# Mutating a minibinder against ribosomal protein uS8

The binder covers a surface of small ribosomal subunit protein uS8 where helices, strands and loops bring charged side chains together with tyrosines and aliphatic residues.

Target sequence: MSMSDPIADMLTRIRNAQMVEKVSVTMPSSKVKVAIAQVLKDEGYIDDFAVKAEGAKSELNIALKYYAGRPVIERLERVSKPGLRVYRGRNDIPQVMNGLGVAIVSTPKGVMTDRKARATGVGGEVICYVA

Starting 69-residue binder: SLADTKEFIERQFRILKREGKMAVEITFDKLFGKGQHEEAMQRAIDAVLAYLDELEQEALDAAEEIARQ

All structures and outcomes here are computed, not measured. Each round mutates the template, meaning the best design so far, which changes only when a variant beats it. Mutated positions belong to the binder and lie in its first helix unless noted.

## Round 1

R11 hydrogen-bonds to the target's D42 backbone, E25 lies near target E74, and I26 touches target Y67 and R70. How does R11V/E25D/I26V affect the bound state?

Result: It is predicted to be greatly destabilised, with no reliable pose. Valine cannot replace arginine's hydrogen bond, which may contribute.

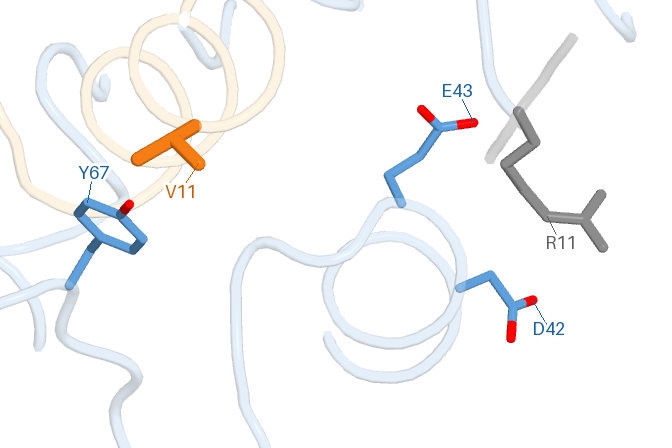
R11V, overlaid on the template's pose near target D42 and E43, with the old side chain gray, the new orange and target residues blue. In every panel, a dashed line is a polar contact in that particular model; the description keeps to bonds found in a majority of the models.

## Round 2

R14 forms a salt bridge with target E43, while E25 and I26 face target E74 and Y67 respectively. Suppose R14E/E25H/I26E is introduced: what happens to binding?

Result: Predicted binding weakens sharply, and the pose is uncertain. E14 may repel the carboxylate that arginine attracts.

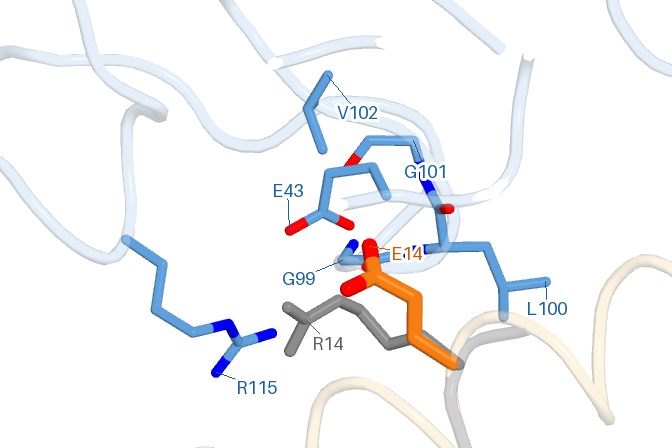
R14E, overlaid on the template's pose near target E43 and R115.

## Round 3

R18 pairs with target E43 and hydrogen-bonds to target Y45 and the E43 and L100 backbones. R11 meets target D42, and E25 neighbours target E74. Does R11L/R18K/E25F hold on as well as the template?

Result: No, the modelled hold is far weaker, without a settled pose. Lysine probably cannot reach as many partners as arginine's broad guanidinium group.

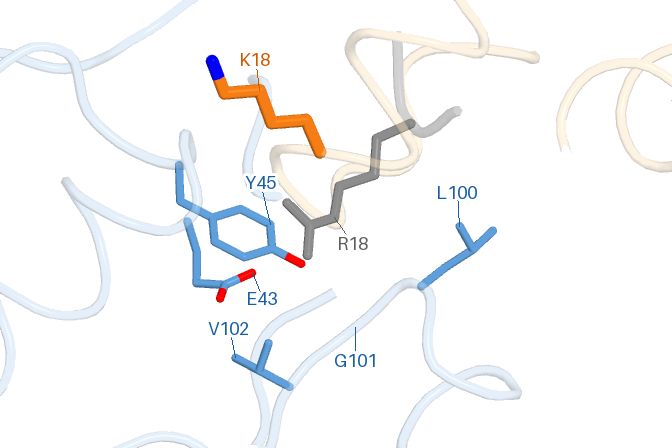
R18K, overlaid on the template's pose near target E43, Y45 and L100.

## Round 4

E19 pairs with target K65 and rests against target Y67; K6 and G20 make no lasting contact. Which binds more strongly, K6L/E19A/G20A or the template?

Result: The variant is predicted to be stronger and becomes the template. A19 loses the salt bridge and only grazes Y67, while L6 and A20 stay off the target. Alanine may steady the helix, especially in place of glycine, but no mutation is tested alone.

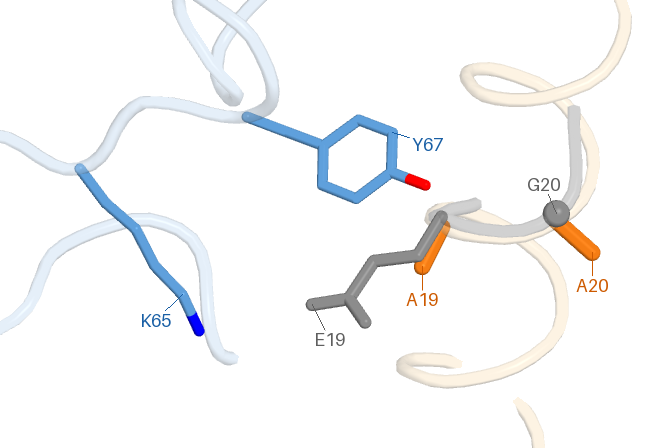
E19A and G20A with target K65 and Y67.

## Round 5

R14 pairs with target E43, A23 touches target Y67, and L49, in the second helix, has no steady contact. After R14E/A23I/L49Q, does the binder attach better?

Result: No, predicted attachment is much poorer, and no pose is dependable. Charge reversal beside E43 is again a suspect.

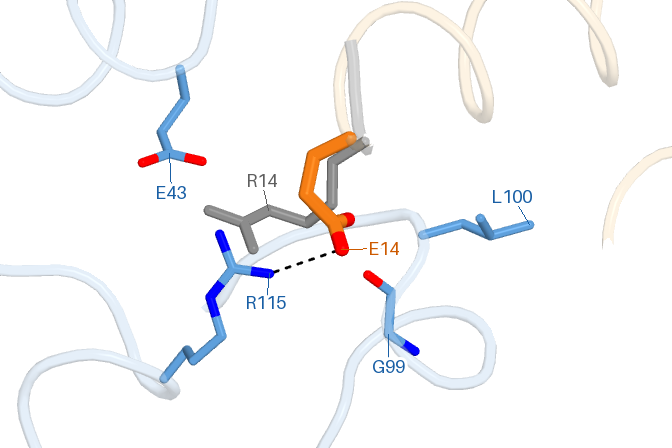
R14E with target E43, L100 and R115.

## Round 6

A19 grazes target Y67, while K30 and the loop residue H37 make no lasting contact. Is A19L/K30E/H37A worth making?

Result: Probably, yes. A gain in binding is predicted, and all three mutations join the template. L19 packs against Y67, plausibly covering more of the ring. E30 and A37 stay off the target, though they could help indirectly.

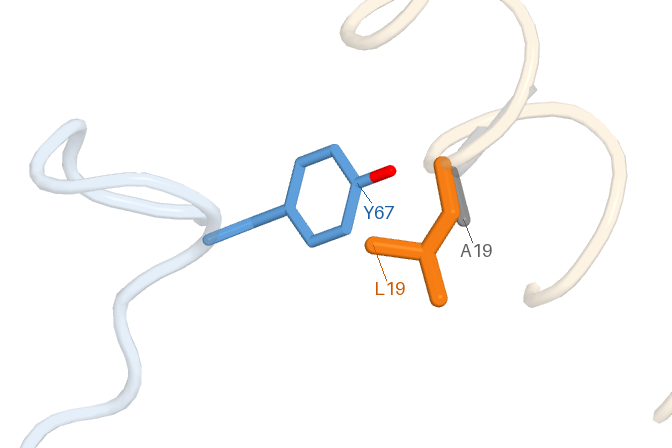
A19L with target Y67.

## Round 7

R11 hydrogen-bonds to target D42, I15 lies against target E43 and G44, and K17 touches target L100. What does R11Y/I15L/K17E do to the bound state?

Result: The computed complex is strongly destabilised, leaving no trustworthy pose. Losing two positive charges near an acidic patch may contribute.

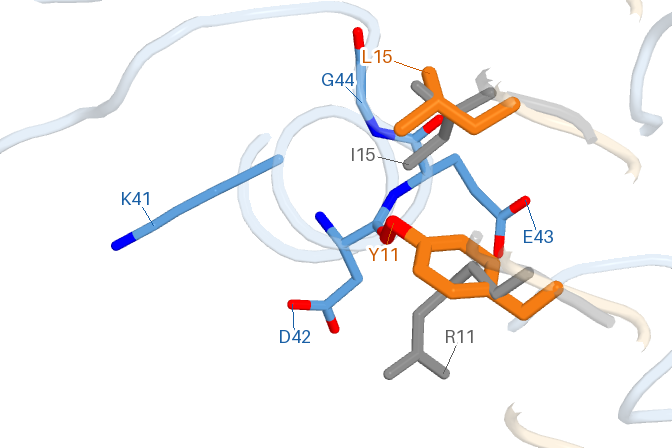
R11Y and I15L with target D42, E43 and G44.

## Round 8

R11 bonds to the target's D42 backbone, while R14 and K21 pair with target E43 and E74. What would R11V/R14N/K21I do to binding?

Result: Binding is expected to weaken. V11 touches E43, N14 hydrogen-bonds to the target's G99 backbone, and I21 brushes target M97 and L100. Binder R18 also loses its salt bridge, so the new contacts probably cannot repay the lost charge pairing.

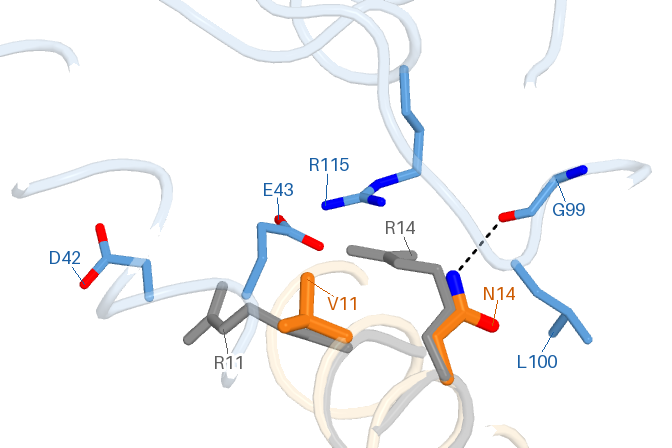
R14N and R11V with target D42, E43 and G99.

## Round 9

L19 and A23 both touch target Y67; F8 has no steady target contact. Does F8K/L19E/A23S keep the template's grip?

Result: No, its predicted grip is far weaker. E19 regains target K65, and both E19 and S23 touch Y67, but binder R11 loses its backbone hydrogen bond. Replacing F8 might disturb the binder's fold, which these contacts cannot show.

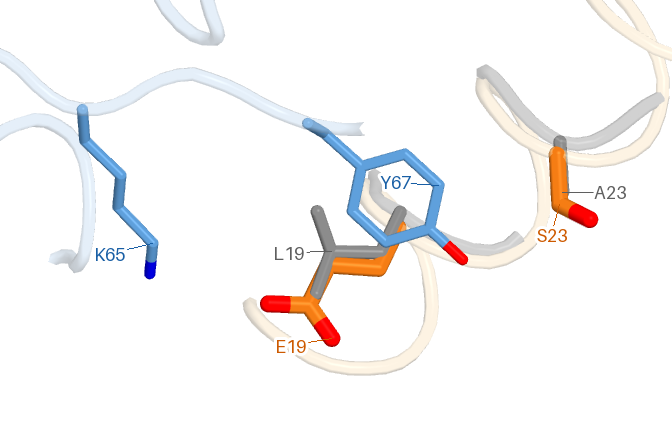
L19E and A23S with target K65 and Y67.

## Round 10

K17 touches target L100, E25 sits near target E74, and D29 pairs with target R70. How does K17R/E25D/D29F rank against the template?

Result: The template is predicted to bind more strongly. R17 keeps L100, but D25 and F29 only skim R70, and binder K21 loses E74. Two missing salt bridges are a plausible cause.

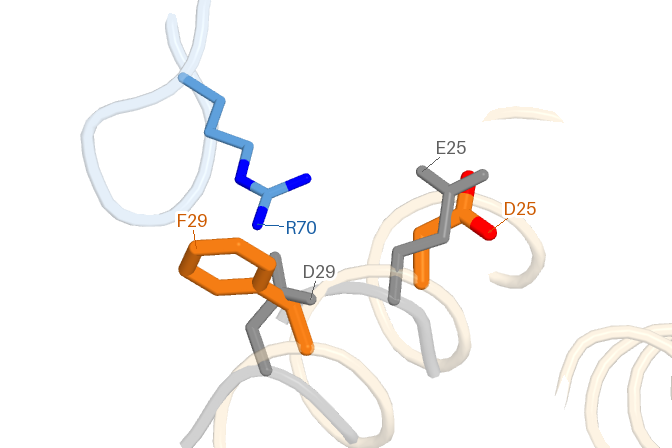
E25D and D29F with target R70.

## Round 11

M22 nestles among target Y67, R70 and V72, with L19 on target Y67 and K17 on target L100. Does K17R/L19M/M22L attach better?

Result: No, modelled attachment is weaker. R17 keeps L100, and M19 adds V72 while L22 loses it. Flexible methionine may fit position 22 better, though such similar contacts explain little.

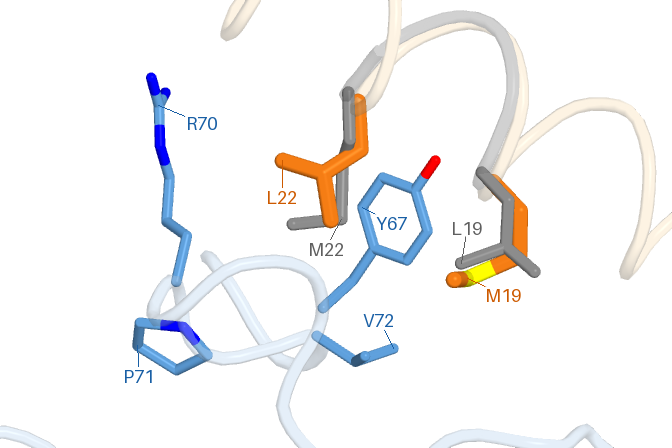
M22L and L19M with target Y67, R70 and V72.

## Round 12

R11 bonds to target D42, I15 covers target E43 and G44, and A23 meets target Y67. Is R11N/I15R/A23F worthwhile?

Result: Probably not; binding is predicted to fall. N11 loses contact, F23 scarcely meets Y67, and binder R14 loses its salt bridge. R15 takes over the D42 backbone bond but approaches target K65, where repulsion may offset that gain.

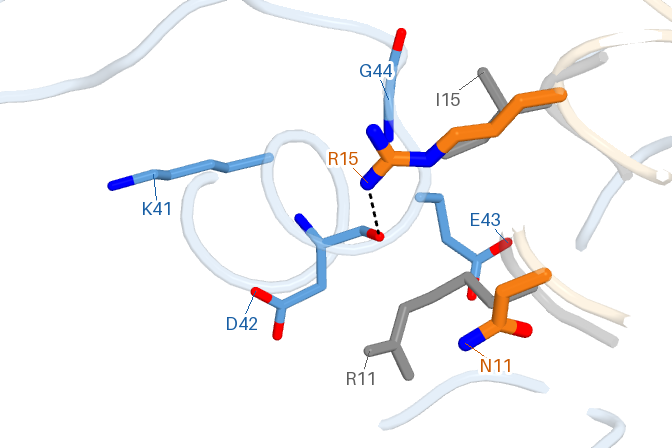
I15R and R11N with target D42, E43 and G44.

## Round 13

I15 rests on target E43 and G44, while K21 pairs with target E74, close to binder E25. How does I15V/K21H/E25V affect the complex?

Result: It is predicted to be much less stable. V15 hardly reaches its partners, H21 touches target M97, and V25 grazes target R70. Looser packing and the lost salt bridge probably outweigh any relief of repulsion.

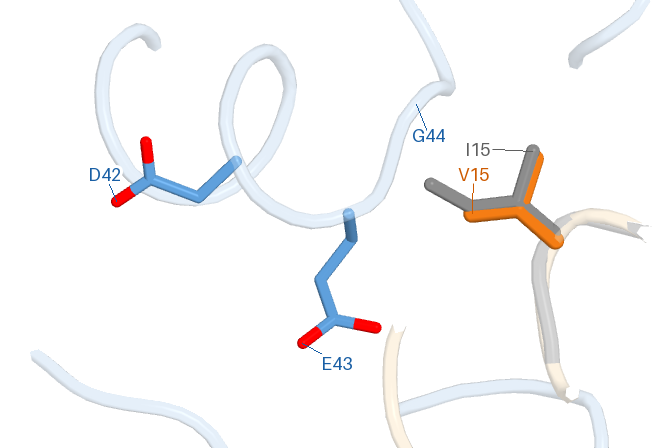
I15V with target D42, E43 and G44.

## Round 14

R14 and R18 both pair with target E43, and M22 contacts target Y67, R70 and V72. Suppose the binder carries R14Y/R18T/M22E: what follows?

Result: Computed binding drops steeply, with no clear placement. Removing both arginines and putting a charge at a packing position could each be costly.

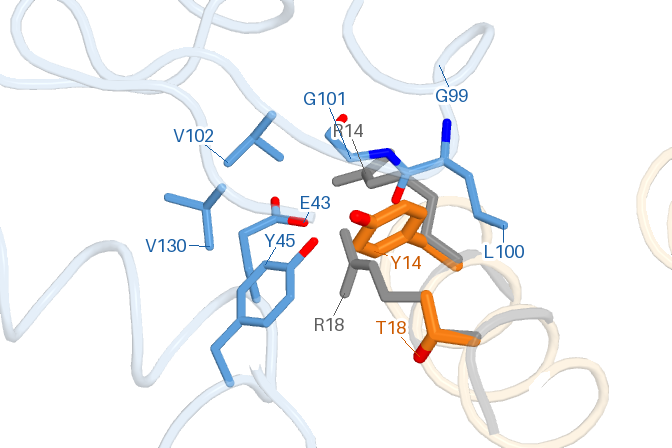
R14Y and R18T, overlaid on the template's pose near target E43, Y45 and L100.

## Round 15

R11 bonds to target D42, R18 links target E43, Y45 and L100, and second-helix L49 brushes that same leucine. Does R11K/R18K/L49E hold on equally well?

Result: No, it is predicted to hold far less well. K11 keeps the backbone bond and E49 still brushes L100, but K18 shifts to target V72 and E74. Binder R14 picks up hydrogen bonds to E43 and Y45, and binder E10 pairs with target R115. The rearrangement suggests that charge alone cannot replace R18.

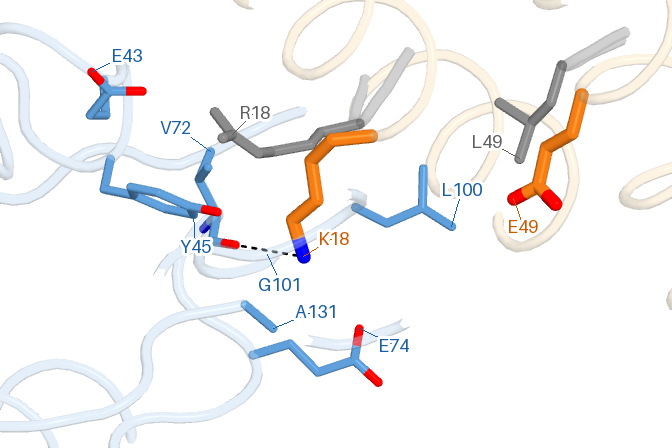
R18K and L49E with target E43, Y45, V72, E74 and L100.

## Round 16

R14 lies between target E43 and R115, while L19 and M22 share target Y67. Which binds more tightly, R14E/L19A/M22L or the template?

Result: The template, by a wide predicted margin. Binder E14 and E7 pair with R115, but E14 also confronts E43. A19 barely reaches Y67, and L22 loses target V72. Repulsion and thinner packing probably outweigh the new salt bridges.

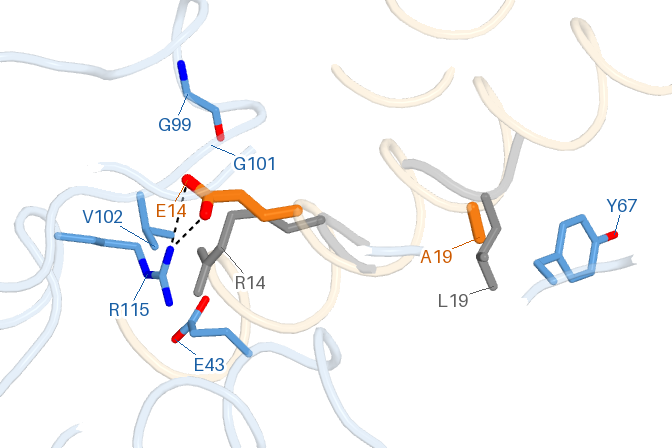
R14E and L19A with target E43, Y67 and R115.

## Round 17

L19 lies against target Y67; L16 and the loop residue A37 lack steady target contacts. Does L16A/L19E/A37K improve attachment?

Result: No, predicted attachment weakens. E19 touches Y67 and pairs with target K65. Together with rounds 4 and 9, this suggests that the salt bridge offers little, although the accompanying mutations may matter.

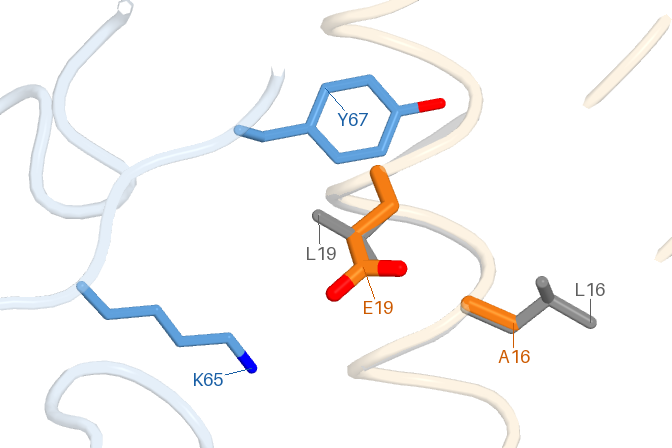
L19E and L16A with target K65 and Y67.

## Round 18

I15 covers target E43 and G44, A23 touches target Y67, and second-helix L49 grazes target L100. Is I15R/A23R/L49Q worth trying?

Result: Probably not; a large fall in binding is predicted. R23 hydrogen-bonds to Y67, but binder K17 loses L100. R15 keeps the packing yet again approaches target K65, so repulsion may contribute.

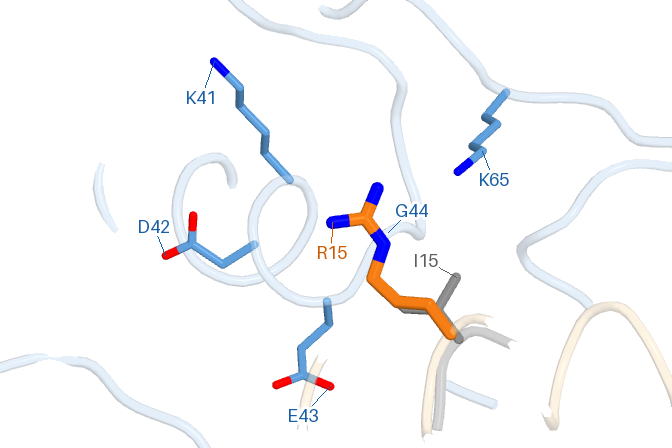
I15R with target E43, G44 and K65.

## What this target wants

The best design comes from round 6 and carries K6L/E19L/G20A/K30E/H37A relative to the start. It is predicted to bind better than the starting design, with a confidently modelled interface.

Final sequence: SLADTLEFIERQFRILKRLAKMAVEITFDELFGKGQAEEAMQRAIDAVLAYLDELEQEALDAAEEIARQ

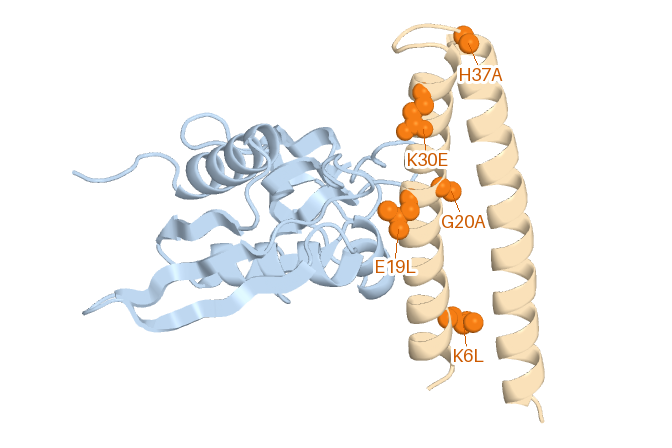
The final complex, with the target pale blue, the binder pale orange and side chains that differ from the start as orange spheres.

The predictions favor a helix with arginines at 11, 14 and 18 facing target D42 and E43, and R18 also reaching target Y45 and L100. They favor nonpolar packing alongside: I15 over target E43 and G44, and L19, M22, a small A23 and I26 around target Y67. Binder K17 rests on target L100, while K21 and D29 supply opposite charges for target E74 and R70.

The predictions disfavor glutamate at 14 or 19, lysine at 18, arginine at 15 and bulky residues at 23. Because every round combines three mutations, these individual preferences remain inferences. Both predicted gains leave the arginines intact and alter only position 19 among the residues touching the target.